User: The target is an N-acetyltransferase domain-containing protein, possibly just one domain of it. Where does my nanobody sit on it?

Target sequence: MTEYKDSLAESFKAGVTTVRNDKFHRYELHVDGELAVISQFLDKPGHIDFIHTETKPQFNGQGLAKVLAHFALDDVVASGKRIIPHCPYIAAYLKKHEGYEQDVDWPAEMPVGEPDNE

Starting nanobody: QVQLQESGGGLVQPGGSLRLSCAASGSISSIFRLGWYRQDPGKGRELVALIYIAGVTEYAGSVKGRFTISRDNAKNTVYLEMSSLKPEDTAVYYCNADDNGIKSPPQNFWGQGTQVTVSS

Computed backbone of the complex, before any changes:
Amino acid sequence: MTEYKDSLAESFKAGVTTVRNDKFHRYELHVDGELAVISQFLDKPGHIDFIHTETKPQFNGQGLAKVLAHFALDDVVASGKRIIPHCPYIAAYLKKHEGYEQDVDWPAEMPVGEPDNE
Amino acid sequence: QVQLQESGGGLVQPGGSLRLSCAASGSISSIFRLGWYRQDPGKGRELVALIYIAGVTEYAGSVKGRFTISRDNAKNTVYLEMSSLKPEDTAVYYCNADDNGIKSPPQNFWGQGTQVTVSS
């Protein structure tokens, strides 16, 4: 039983959209047109290096950052690149969710700071 | 809106060291990218060093191994430690903040610059 398939189905609730924004170097989740979650990255040769994930406070506690993480990680893998989880949220997500183990290059030092909440 | 103010520039002999500081008027802890650039008169600004919110750093090849960028979020300050200085490091050094966080539209801020002169 895998919870992330259920979360993927929930990402299609009315008004929720996910997108990669290369201009601003981030994945974005919008709720009814309002930006609610971002996951910032660096686009490196062979890698997407996730730097930071942040949820607007009024959208906290709704599981939205998990939805964006799933979208972003799937998009990176589909593009043929590997994941570097410098972002504490993405690192924690990867430790809790199976399926990406072969696509991740863990940084030599553990991510510092706490994940920004969803 | 973040305001940036550089300090610590000056005249130094080749081989010497300087530490530049960039004091921010507000919190830098959520700013995506902070950096130092430098400029000769009549030329564009060139990248010197970057530090990202997760602590990832990048350096121009000409300064790698000699310069170190760091941030102190408690003091809202970015530093550039410069060692083994060469005459070609002479320039005006500018602090930069690229704030593409979630609270506001993406914004880019520059300091006023501080002169570094490396000369005998």

Model: The site is mostly beta strands, bordered by helix and loop residues. With each chain numbered sequentially, not by an antibody scheme, CDR3 lies against target Phe24, Arg26, Gln40 and the strand around Ile38. CDR2 covers target Leu42, Ile51, His52 and His86, while Phe32 of CDR1 rests on target Gln40 and Ile51. All structures and outcomes here are computed predictions, with no binding measurements behind them.

User: What does K103Y do?

Model: Lys103 in CDR3 only grazes target Glu54. The swap scores above the start, giving a new working design. Tyr103 lies against target Lys56 and Pro57, and binder Asn100 gains a hydrogen bond to target Arg26. The ring probably offers a broader packing surface than lysine.

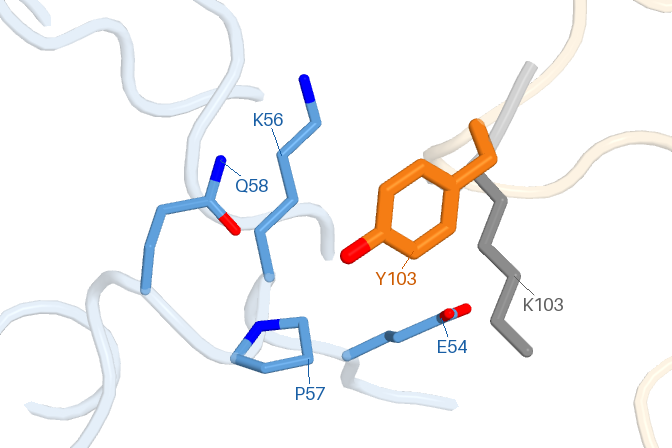
K103Y is shown with the old side chain gray, the new one orange, and target Glu54, Lys56, Pro57 and Gln58 blue. In every panel, a dashed line is a polar contact in that particular model; only those that persist from model to model count as bonds in the text.

User: How about I53R/G101L?

Model: Ile53 in CDR2 rests on target His52, and Gly101 in CDR3 brushes target Arg26, Ile38, Gln40 and Glu54. The pair is inferior by the score and is dropped. Arg53 hydrogen-bonds to target His52, while Leu101 meets target Gln40 and bonds through its backbone to target Glu54. Binder Asn100 loses its bonds to target Phe24 and Arg26, a plausible cost that cannot be assigned to either swap.

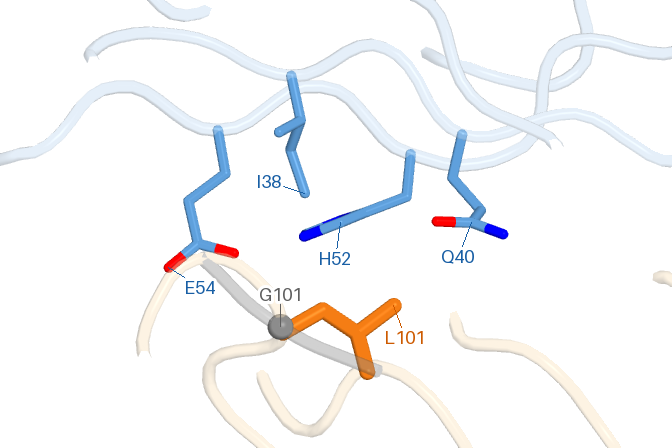
G101L is shown with target Ile38, Gln40, His52 and Glu54.

User: And A54I/E58R?

Model: In CDR2, Ala54 sits against target Ile51 and His86, while Glu58 skims target Leu42 and Lys44. This trial scores far below the working design, which stays. The nanobody cannot be placed reliably, so no contacts explain the drop.

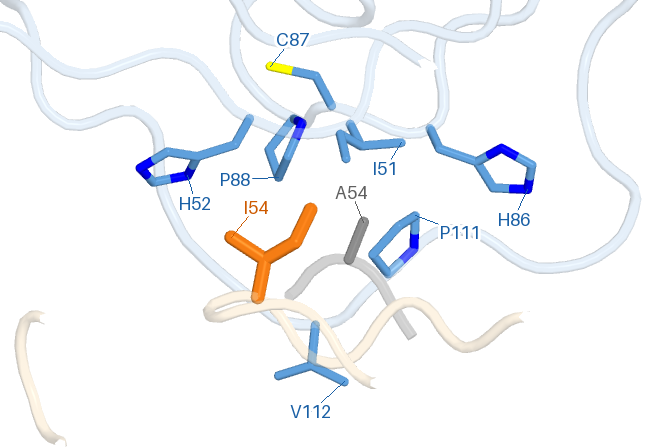
A54I appears with target residues including Ile51, His52 and His86.

User: What happens with G101S?

Model: Gly101 has only glancing contact with target Arg26, Ile38, Gln40 and Glu54. Serine is superior by the score and is kept. Its backbone hydrogen-bonds to target Arg26, though binder Tyr103 loses contact with target Pro57. A small residue less flexible than glycine may steady the loop.

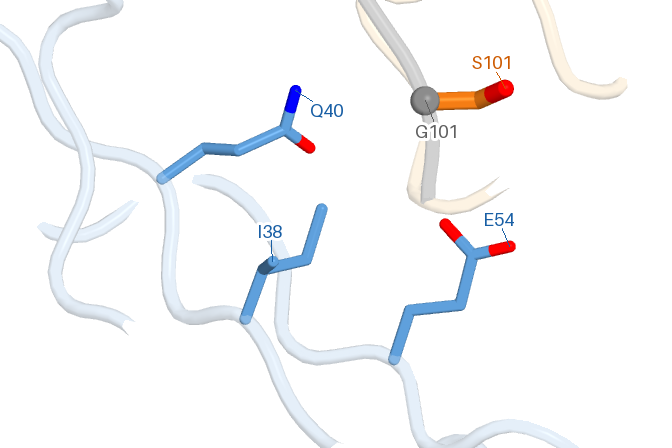
G101S is drawn beside target Ile38, Gln40 and Glu54.

User: What about I53H/A54I/N100M?

Model: Ile53 touches target His52, and Ala54 target Ile51 and His86. Asn100 hydrogen-bonds to target Arg26, Gln40 and the Phe24 backbone. By the model, this variant is far less likely to bind, and it is discarded. His53 bonds to target His52 and Ile54 additionally reaches target Pro111, but Met100 merely leans on target Gln40, and binder Ser101 loses its bond. Losing the asparagine's polar network is a likely cause, though that swap is not isolated.

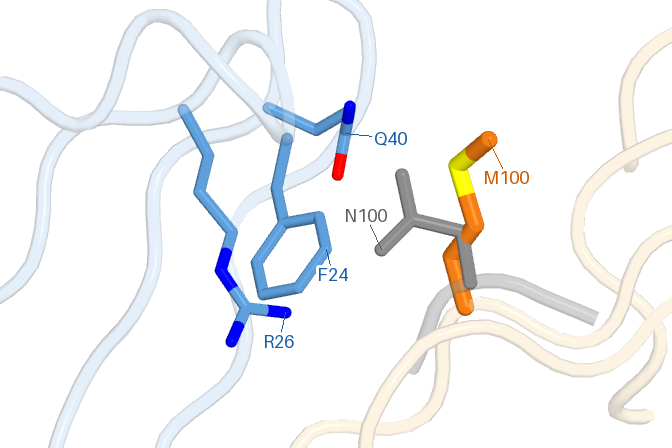
N100M is shown with target Phe24, Arg26 and Gln40.

User: How does P106I fare?

Model: Pro106 in CDR3 lies against target Phe24. Isoleucine scores below it, so proline stays. Ile106 still meets that ring, but binder Ile102 loses contact with target Thr55. Proline's rigidity may help shape the loop.

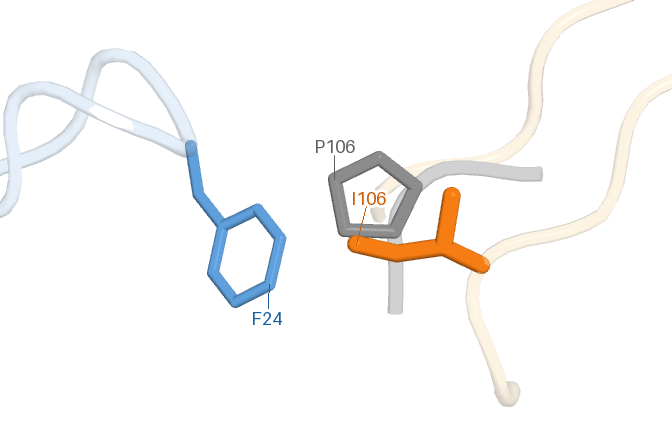
P106I appears beside target Phe24.

User: And V56A?

Model: Val56 in CDR2 nestles against target Ile51 and His86. Alanine is far inferior by the score and is not kept. No dependable placement emerges, but the branched valine probably supplies hydrophobic contact that a lone methyl group cannot.

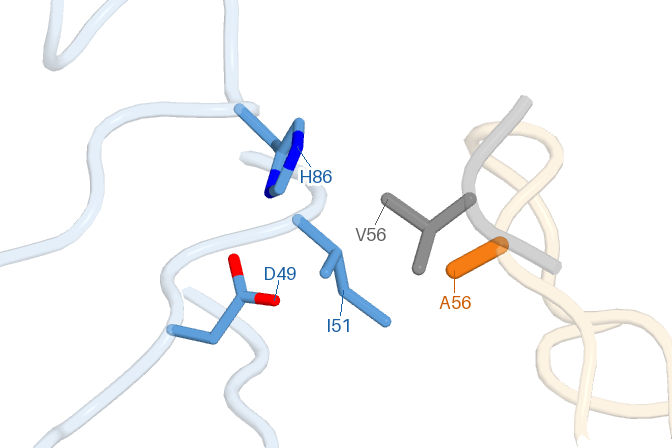
V56A is drawn with target Asp49, Ile51 and His86.

User: What does A54K change?

Model: Ala54 fits against target Ile51 and His86. With lysine the nanobody is less likely to bind, by the model, so alanine remains. Lys54 trades that packing for a hydrogen bond to target His52. Binder Glu58 gains a salt bridge to target Lys44 but nears the like-charged target Asp49. This spot seems to suit a small nonpolar side chain.

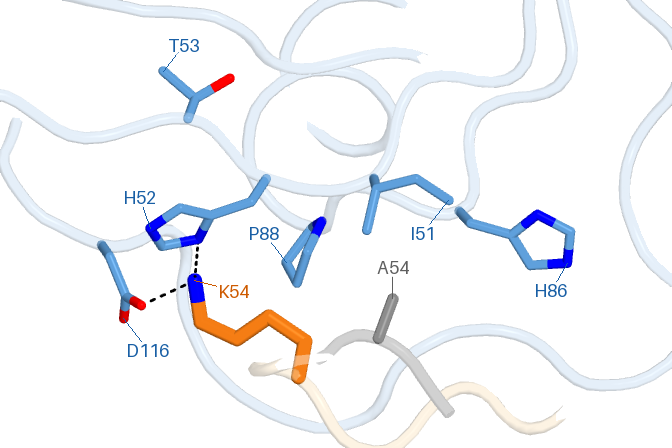
A54K is shown with target residues including Ile51, His52 and His86.

User: How about E58W/S101Y?

Model: Glu58 hardly reaches target Leu42 and Lys44, and the Ser101 backbone bonds to target Arg26. The pair scores far below the working design and is set aside. The complex is too uncertain to read. Either large ring might crowd the interface.

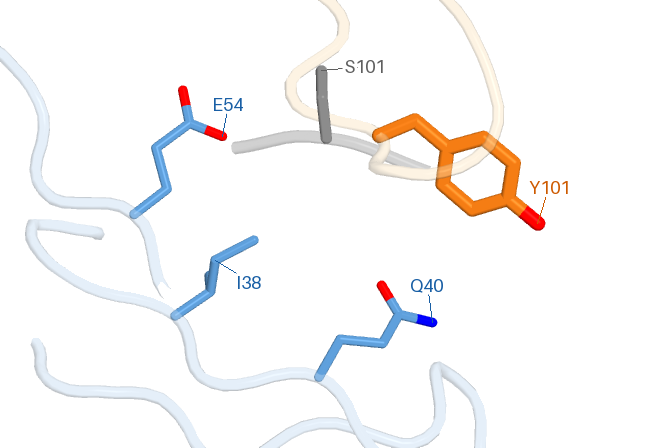
S101Y appears with target Ile38, Gln40 and Glu54.

User: What happens with I102V?

Model: Ile102 in CDR3 spans target Leu35 through Ile38 and Glu54 through Lys56. Valine scores above it and joins the working design. It gives up target Ala36 and Thr55 but adds a backbone hydrogen bond to target Glu54, while the backbone of binder Ser104 bonds to target Arg26. The shorter side chain may let the loop settle closer.

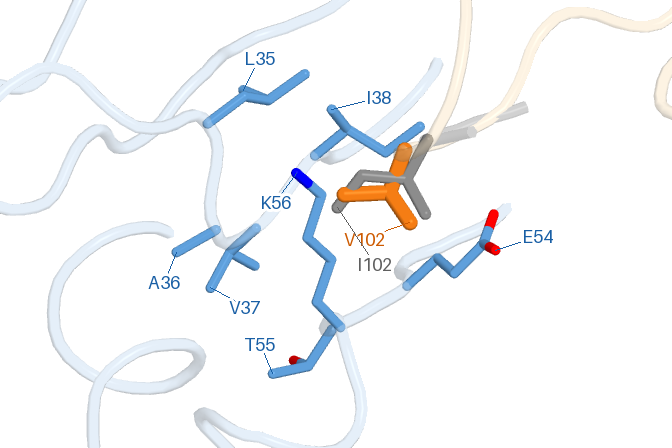
I102V is drawn with target Leu35 through Ile38 and Glu54 through Lys56.

User: And I53V/S101R/P106V?

Model: Binder Ile53, Ser101 and Pro106 contact target His52, Arg26 and Phe24, respectively. By the score the combination is far inferior, leaving the working design unchanged. Without a trustworthy predicted arrangement, the contacts cannot say which swap matters.

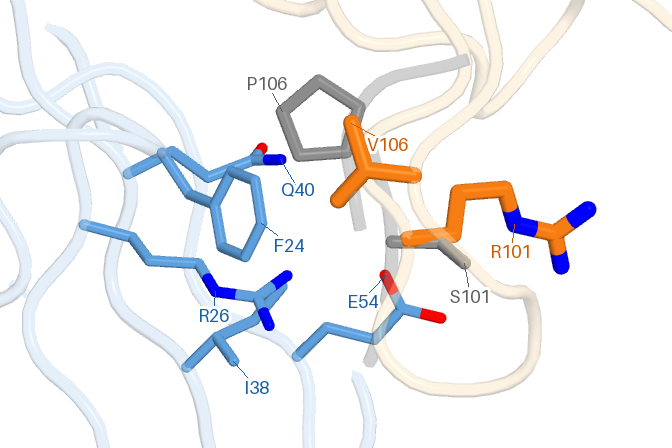
S101R/P106V is shown with target Phe24, Arg26, Ile38, Gln40 and Glu54.

User: What about S104T?

Model: Ser104 in CDR3 bonds through its backbone to target Arg26. Threonine scores below serine and is dropped. It makes no lasting target contact. Binder Tyr103 regains target Pro57, but binder Asn100 loses a bond to target Gln40, and binder Pro105 leaves target Phe24. Branching near the backbone may distort the loop.

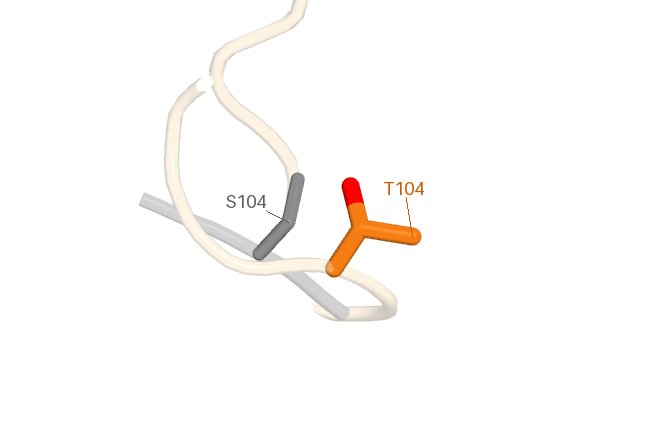
S104T is shown with no target residue close enough to draw.

User: How does N108E fare?

Model: Asn108 in CDR3 has no stable contact with the target. The trial scores about level with the working design, which keeps asparagine. Glu108 makes no stable contact either, probably explaining why the added charge matters little.

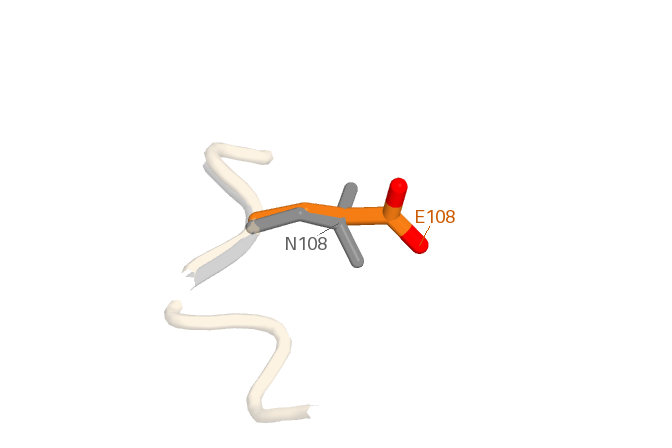
N108E appears with no target residue within drawing range.

User: What does R33S/I53R/D99L do?

Model: Ile53 rests on target His52, while Arg33 in CDR1 and Asp99 in CDR3 lack steady target contacts. By the model, the result is more likely to bind, and all three swaps carry forward. Arg53 hydrogen-bonds to target Gln40 and His52, lies along target Ile51 and His52, and forms a salt bridge with target Glu54. Binder Phe32 reaches target Leu42, while Ser33 and Leu99 remain unengaged. Arginine's reach and charge plausibly help, but it also appears in the unsuccessful I53R/G101L, so its value may depend on its surroundings.

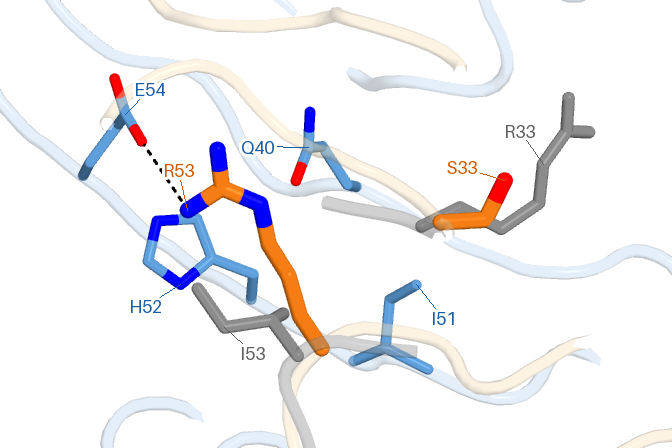
R33S/I53R is drawn with target Gln40, Ile51, His52 and Glu54.

User: And L34M/G55D?

Model: Neither Leu34 in CDR1 nor Gly55 in CDR2 consistently touches the target. The pair is superior by the score and enters the working design. The new residues make no steady target contact either, so the contacts do not explain the gain.

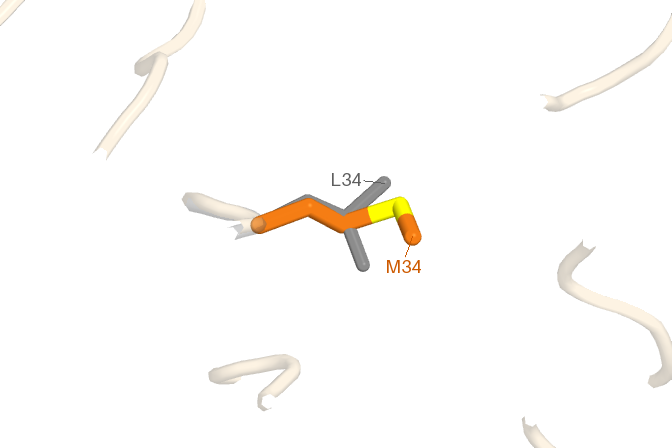
L34M is shown without target residues, none being near enough to draw.

User: What about S101R alone?

Model: The Ser101 backbone bonds to target Arg26. Arginine scores far below serine, which stays. Arg101 keeps that bond and forms a salt bridge with target Glu54, but binder Arg53 loses its own bridge there, its bond to target Gln40 and its packing against target Ile51. The bulky newcomer seems to displace a better-connected neighbor.

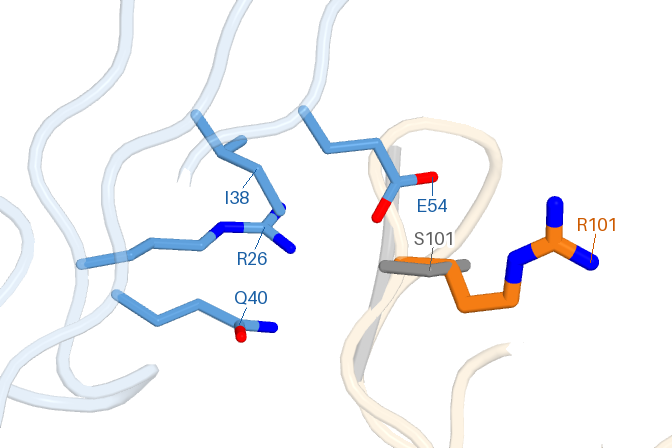
S101R appears with target Arg26, Ile38, Gln40 and Glu54.

User: Which design is best overall?

Model: The working design carrying R33S/L34M/I53R/G55D/D99L/G101S/I102V/K103Y scores far above the start, and its interface is predicted with confidence.

Final sequence: QVQLQESGGGLVQPGGSLRLSCAASGSISSIFSMGWYRQDPGKGRELVALIYRADVTEYAGSVKGRFTISRDNAKNTVYLEMSSLKPEDTAVYYCNADLNSVYSPPQNFWGQGTQVTVSS

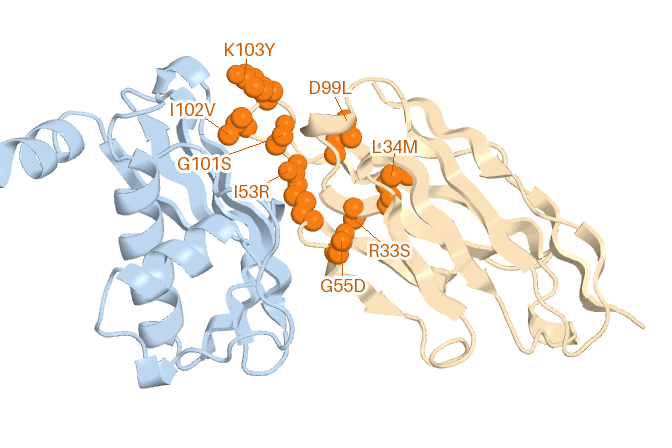
The whole final complex shows the target in pale blue, the binder in pale orange, and side chains changed from the start as orange spheres.

User: What does this target want from a binder?

Model: In CDR3, the predictions favor polar Asn100 and small Ser101 bonding around target Arg26 and Gln40, compact hydrophobic Val102 against target Val37 and Ile38, aromatic Tyr103 over target Lys56 and Pro57, and Pro105 and Pro106 on target Phe24.

They also favor binder Phe32, Tyr52, Ala54 and Val56 covering the patch around target Ile51, Leu42 and His86. Alongside its companion swaps, long, positive Arg53 links that patch to target Gln40 and Glu54.

The predictions disfavor bulk at binder positions 54 and 101, trimming Val56, and branched replacements for Ser104 or Pro106. They also argue against adding a hydrogen bond or salt bridge at the expense of existing packing or a neighbor's polar network.